The surface this binder covered was built mostly from helices, on a HEAT repeat domain-containing protein from Euryarchaeota. In the middle lay a tryptophan and a tyrosine, with a glutamate and a methionine beside them. One flank offered another tryptophan, an arginine and an aspartate, while the other was a polar patch of aspartate, serine and arginine.

The target sequence was: MKKKRSEMDEVTLILWDLKCDDWTVRQNAVSRIGRITDSAVLADLISRIHSEKWYVREMVAAGIRSITDSGLSEPLKAGLTATDACIRNACARALGIMRCRTAEDLLKRAAEDPDSRVSRTARTSLELIHNGGPR

The starting design, an 80-residue minibinder, was: SKDFKKLLKGISKVAKTMKLVKVAGDYLEYKVHMLRSKAGNLLHVALKHKKKFDIDMEKSPNDTSDLYIDVFVKIKPKKQ

Predicted complex (target, then binder):
């Protein structure tokens, strides 16, 4: 028997809605990621995304890039070592935008990421943390 | 076919560019250059046409841009 929607945890609901046929439902799910306020929810989402198709991971990455709540810095730091580069990149970007100084050492490691997009984003985020703007 | 033309039109609205890169019988493969932010839009097109076509969308592993990706869209008509 399929689980009722009312019995699903928040991450399961987000991933379900991202795979819905209805465009509005999918876009609302992306927006909901950007509005996550519970660190445990974001950490769970990041930990479970590796089993999803690339386009689901890209939509999750888009939601993560819109996060502005500095209270979410810890799951974003954990996301710097996610399996998928688009997740690592989104987390590196979000940490730079929020100027999370406690992510500095992690971003230095991400600057050596084998994915060139991640490494460039990490370097830009380090600049934002240190200089408050582009060079 | 009319259905196939509609599918290609939908993909073309998502793509910056698209190029036919493989033909084998009724199997077609396009290389689609698109904004990465359009991943959900491409999924939408695929879902709209899933009754008539088997559509697989494989992202190229080699990204050279923060904004753009290449996606191989593999299309085969479903048997009735």
């Amino acid at each position: 028997m399929k689980k009722k929607r009312s019995e699903m945890d928040e991450v399961t609901l987000i991933l379900w809605d991202l795979k819905c046929d209805d465009w509005t439902v999918r876009q609302n799910a992306v927006s909901r990621i950007g509005r996550i306020t519970d660190s445990a929810v974001l950490a769970d989402l990041i930990s479970r995304i590796h089993s999803e198709k690339w386009y689901v991971r890209e939509m999750v990455a888009a939601g993560i890039r819109s996060i502005t709540d500095s209270g979410l810095s810890e799951p974003l730091k954990a996301g710097l070592t996610a399996t998928d580069a688009c997740i690592r990149n989104a987390c590196a970007r979000a940490l730079g935008i929020m100027r999370c100084r406690t992510a500095e050492d992690l971003l230095k490691r991400a600057a050596e990421d084998p994915d060139s997009r991640v490494s460039r984003t990490a370097r830009t985020s380090l600049e934002l943390i240190h200089n408050g703007g582009p060079r | 076919s009319k259905d196939f033309k509609k599918l290609l039109k939908g993909i073309s609205k998502v793509a910056k560019t698209m190029k036919l890169v493989k033909v084998a019988g009724d199997y077609l493969e396009y290389k689609v250059h698109m904004l990465r932010s359009k991943a959900g839009n491409l999924l939408h097109v695929a879902l709209k046409h899933k009754k008539k076509f088997d559509i697989d969308m494989e992202k190229s592993p080699n990204d050279t841009s923060d904004l753009y990706i290449d996606v191989f869209v593999k299309i085969k008509p479903k048997k009735q």

Every effect described here rests on a computed assessment of a predicted interface, so neither structures nor outcomes were measured. A script chose the mutations and made each variant from the working design, meaning the best one found up to that point.

The first variant was I55V, in the binder's third strand, where the isoleucine had no consistent contact with the target. The mutation was predicted to be harmless but brought no gain, so it was not kept. Valine did not engage the target either, and losing one carbon there probably mattered little.

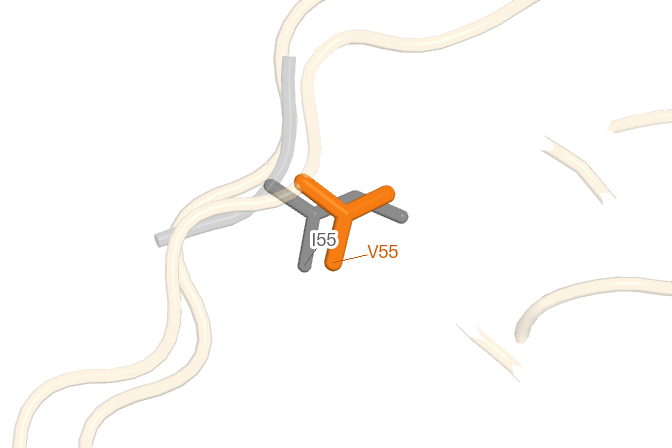
Binder mutation I55V is shown with the old side chain in gray and the new one in orange; target residues, blue in the close-ups, are too distant to appear here. Here and below, any dashes link polar atoms that lie close in one sampled model; the text follows the consensus of the predictions, so the two can differ.

R36Q changed a binder loop arginine that lay against the target's E58 and R117, forming a salt bridge with the first while holding its positive charge near the second. This was predicted to be harmful. The binder could no longer be placed on the target with confidence. Glutamine is shorter and neutral, and it may have given up the salt bridge without offering enough packing in return.

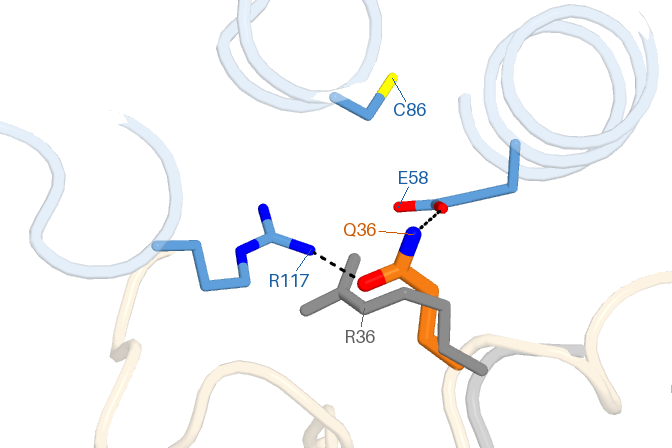
Binder mutation R36Q is shown beside target E58, C86 and R117.

In the binder's second helix, L43E put an acid in place of a leucine that rested on the target's Y55. The swap came out as harmless in the prediction, and the working design stayed as it was. Glutamate still touched Y55, presumably through its hydrocarbon stem. Elsewhere, binder K59 gained a salt bridge with target E58, but binder K59 and D63 both came near like charges, and binder R36 and H44 lost contacts. These changes may have roughly cancelled.

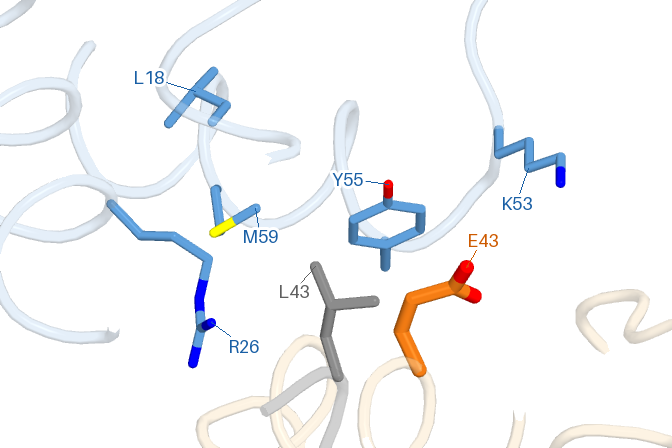
Binder mutation L43E appears among target L18, R26, K53, Y55 and M59.

R36K exchanged the binder arginine beside target E58 and R117 for the other strongly basic residue. The prediction marked this as very harmful, and no reliable binding arrangement emerged. Positive charge alone was apparently not enough. Lysine would still repel R117, and it lacks the flat guanidinium group that may have helped arginine pack there.

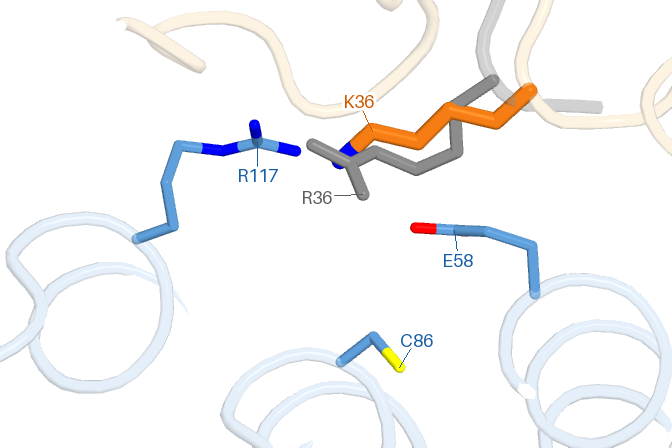
Target E58, C86 and R117 surround binder mutation R36K.

With R36W, the same arginine, salt-bridged to target E58 and lying against R117, became the largest aromatic residue. Tryptophan was predicted to be harmful. The binder's position was uncertain, so any explanation is tentative, but the double ring may have been too bulky to settle in and make up for the lost salt bridge.

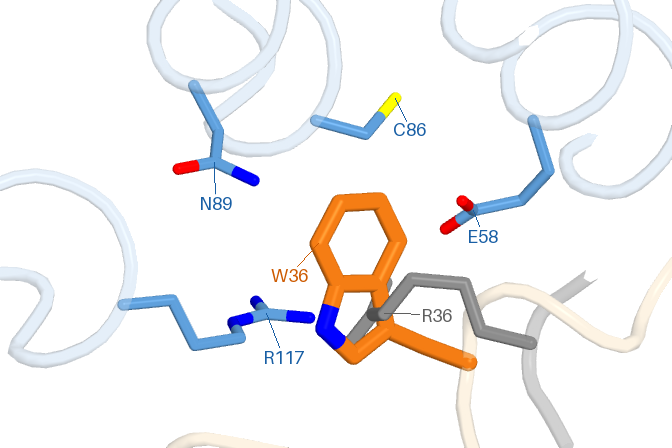
Binder mutation R36W is drawn with target E58, C86, N89 and R117.

L43F+M57W altered two binder residues that both leaned on target Y55. M57, in the third strand, also made a backbone hydrogen bond to target W54. Together the mutations were predicted to be very harmful, and the complex lost its well-defined arrangement. Two larger rings might have crowded Y55, though neither mutation could be blamed individually.

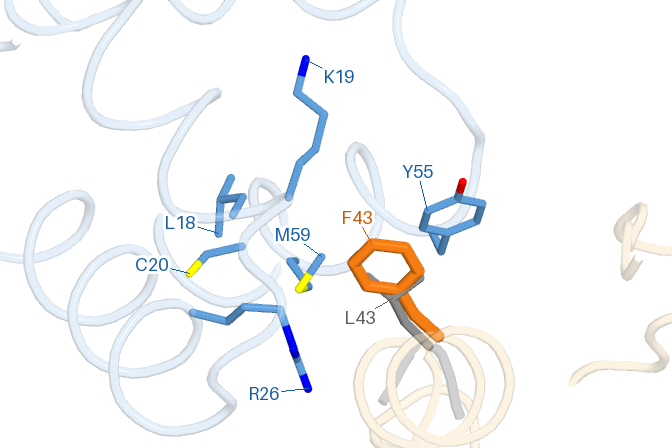
The binder's L43F mutation is shown near target L18, K19, C20, R26, Y55 and M59.

L43Y+T64V replaced the binder leucine on target Y55 with tyrosine and changed a binder loop threonine that had no lasting target contact. This pair was very harmful in the prediction. No dependable placement was found, so there were no contacts to show whether the ring, the loop change or their combination was responsible.

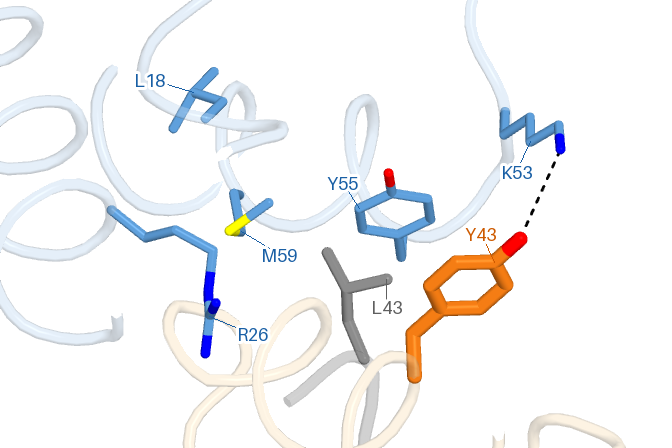
The binder's L43Y mutation is shown with target L18, R26, K53, Y55 and M59.

L43Y+K50H combined that same change beside target Y55 with one farther along the binder helix, where K50 formed a salt bridge with target D21. The computed effect was very harmful, again leaving the binder's position unresolved. Histidine is shorter than lysine and mostly uncharged, so losing the salt bridge was a plausible cause, but K50H was never tried alone.

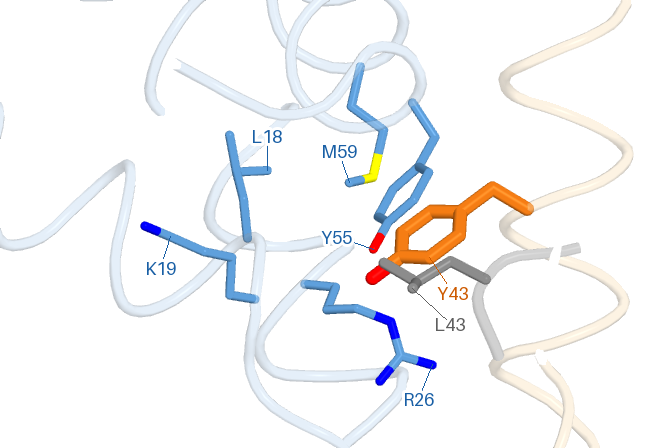
Target L18, K19, R26, Y55 and M59 are drawn around the binder's L43Y mutation.

M57N changed only the binder methionine that lay on target Y55 and hydrogen-bonded through its backbone to W54. It was predicted to be very harmful, with no trustworthy model of the complex. Asparagine could in principle make the same backbone bond, which suggests that methionine's long, nonpolar side chain was what mattered. The starting sequence remained the working design.

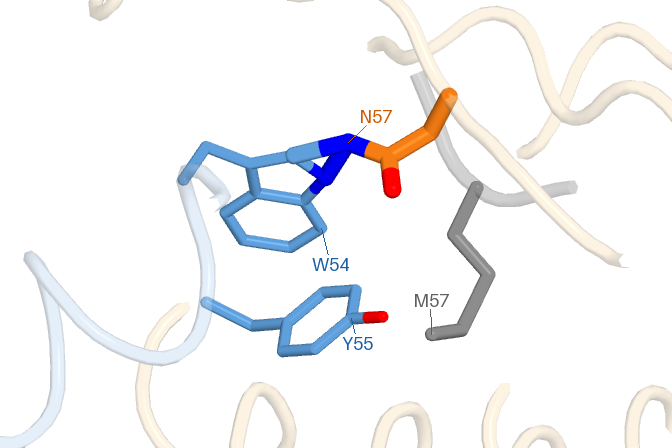
Binder mutation M57N sits next to target W54 and Y55.

L67D placed an acid in a binder loop, at a leucine with no regular target contact. The mutation was predicted to be helpful and entered the working design. Aspartate made no consistent contact either, although binder L43 now reached target M59 and binder L47 reached target R26. The local contacts did not explain the gain; perhaps the altered loop let the binder sit a little differently.

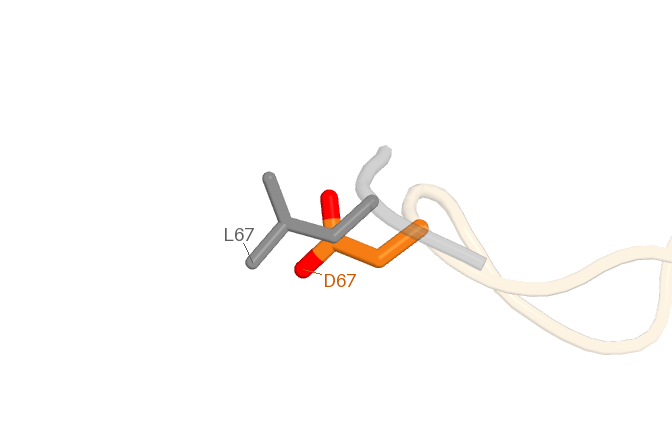
Binder mutation L67D is shown with no target residue near enough to draw.

Next came L43Y+E58D. Binder L43 by now touched target Y55 and M59, while the binder's own E58, in the third strand, only grazed target W54. The prediction rated the pair helpful, and both were carried forward. Tyrosine kept the leucine's partners and added target K19 and R26, while binder D58 still just brushed W54. The ring's wider reach may have contributed, but both earlier variants containing L43Y had fared badly. Its value could have depended on the partner mutation or on L67D, and it could not take the credit alone.

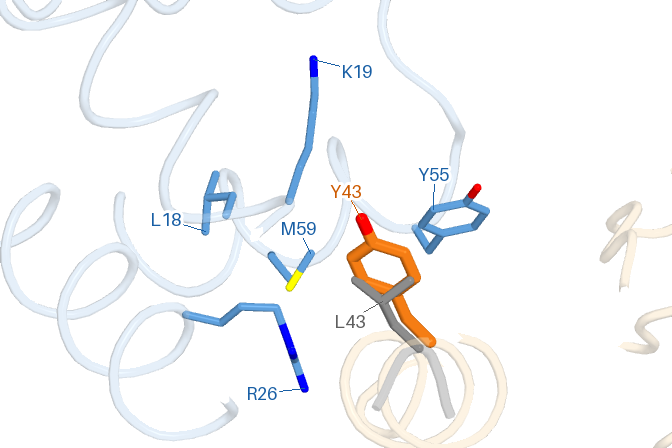
The binder's L43Y mutation appears alongside target L18, K19, R26, Y55 and M59.

H44L replaced a histidine in the binder's second helix that rested against target W23 and R26 and hydrogen-bonded to the latter. Leucine was predicted to be very harmful and was dropped. It touched target D21 instead, while binder Y43 and L47 both lost contact with R26, and Y43 also left target M59. A new salt bridge from binder K59 to target E58 did not compensate. The histidine's polar ring probably helped seat this whole stretch of helix.

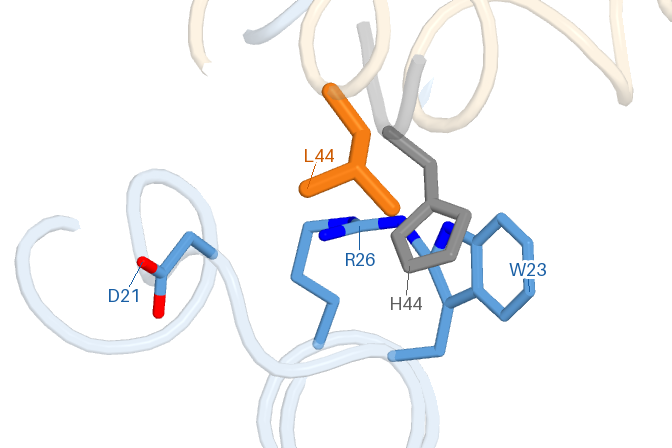
Binder mutation H44L is shown with target D21, W23 and R26.

R36K+V71A changed the binder arginine at target E58 and R117, along with a valine in the binder's fourth strand that touched target W54. The combination was computed to be very harmful, and the binder had no clear placement. Lysine had already done badly alone, so the cost of trimming the valine, if any, could not be separated out.

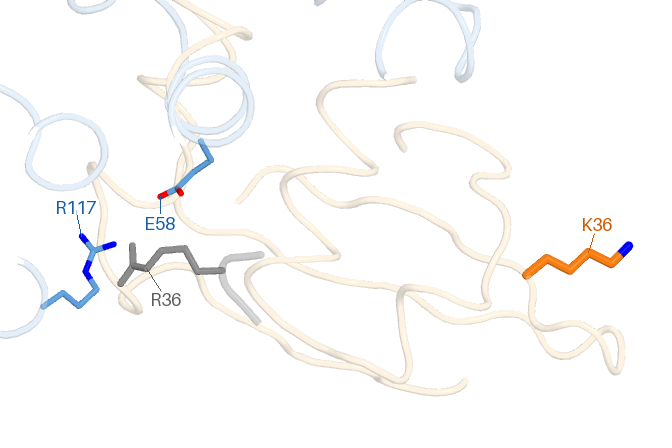
The binder's R36K mutation is shown near target E58 and R117, with the variant overlaid on the earlier design's pose.

R36F put a single aromatic ring in place of that arginine, which still paired with target E58 and lay close to the like-charged R117. Phenylalanine was predicted to be helpful and joined the working design. It lay against both target residues, with neither the salt bridge nor the repulsion. Nearby, binder D67 took over a salt bridge to target R120 from binder D66, which also loosened its contact with R117. A flat, neutral group of moderate size may suit this spot better than glutamine, lysine or tryptophan, although glutamine and tryptophan were tried only in the starting design.

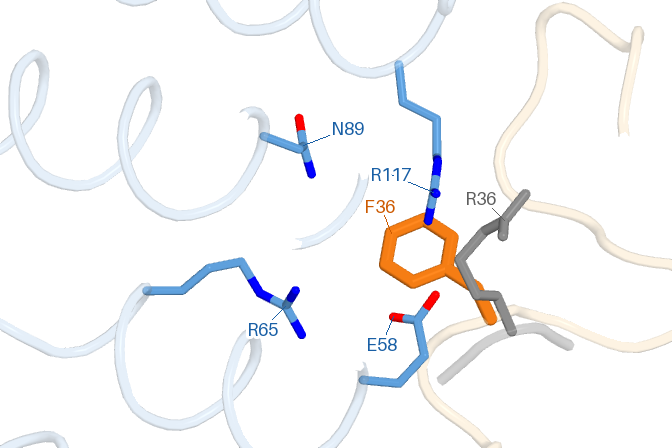
Binder mutation R36F is drawn among target E58, R65, N89 and R117.

K59R swapped one basic residue for another in the binder's third strand, where the lysine lay along target W54. The predicted effect was very harmful, so lysine stayed. Arginine kept the W54 contact and formed a salt bridge with target E58, but it also brought its charge close to target R117. That repulsion may have outweighed the new pairing.

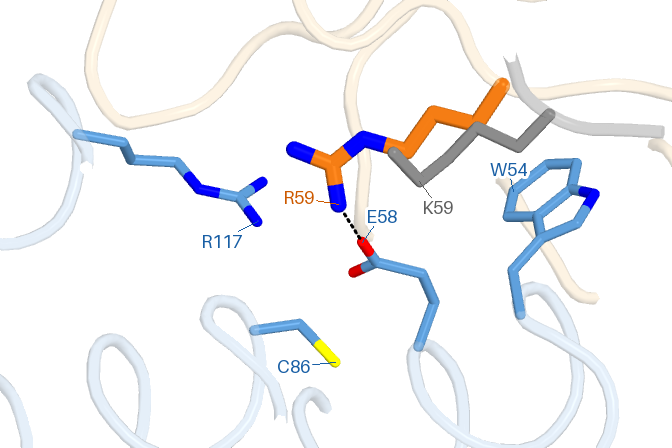
Binder mutation K59R appears with target W54, E58, C86 and R117.

D66P changed a binder loop aspartate that by now only skimmed target S116, R117 and R120. Proline was predicted to be helpful and was kept. It nestled against S116 and R120, and binder D63 gained hydrogen bonds to the side chain and backbone of S116. Proline restricts the backbone, so it may have held the loop in a shape that matched this patch, at little cost now that D67 supplied the salt bridge.

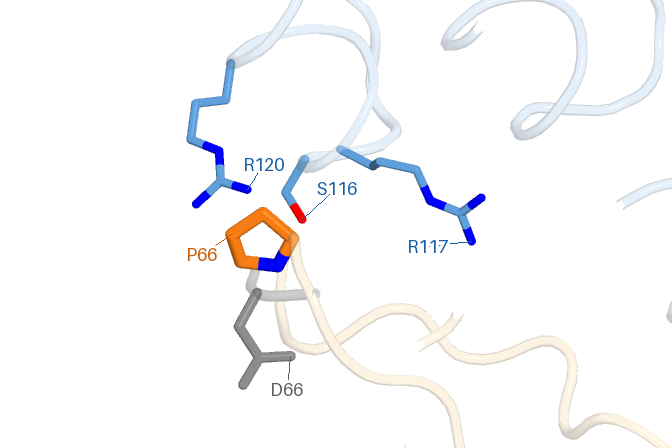
Binder mutation D66P is shown beside target S116, R117 and R120.

That variant was the best design overall, carrying R36F+L43Y+E58D+D66P+L67D. It was predicted to be far better than the start, and its interface was modelled with confidence.

The final sequence was: SKDFKKLLKGISKVAKTMKLVKVAGDYLEYKVHMLFSKAGNLYHVALKHKKKFDIDMDKSPNDTSPDYIDVFVKIKPKKQ

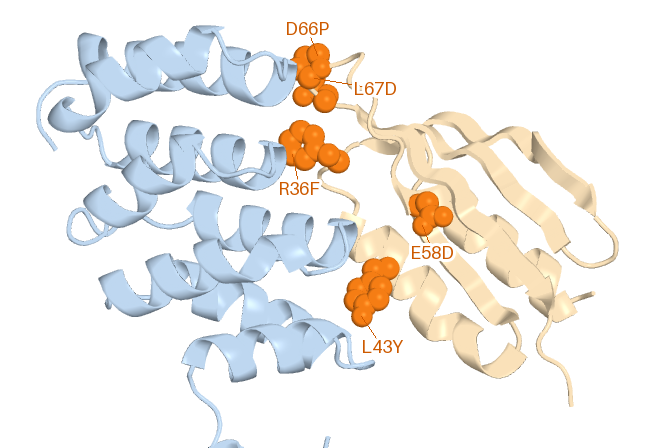
The whole final complex is shown with the target in pale blue, the binder in pale orange and the side chains that differ from the start as orange spheres.

At the center of this target, the predictions favored largely nonpolar packing over W54 and Y55, supplied by binder A39, Y43, M57, I69 and V71, along with K59. They favored keeping methionine at binder position 57 over a short polar residue. Tyrosine at 43 gave broad coverage, but it appeared in an improved design only in the company of E58D and L67D. On the flank with target D21, W23 and R26, the preferred binder had a hydrogen-bonding histidine at 44, a leucine at 47 and a salt-bridging lysine at 50.

On the other flank, the predictions favored a neutral phenyl ring at binder position 36 against target E58 and R117, and a loop with D63 and P66 meeting target S116 and D67 pairing with target R120. They argued against lysine, glutamine or tryptophan at 36, leucine at 44, arginine at 59, and enlarging 43 and 57 together. A salt bridge to target E58 was no guarantee of a predicted gain, probably because a positive charge placed there can also end up beside R117.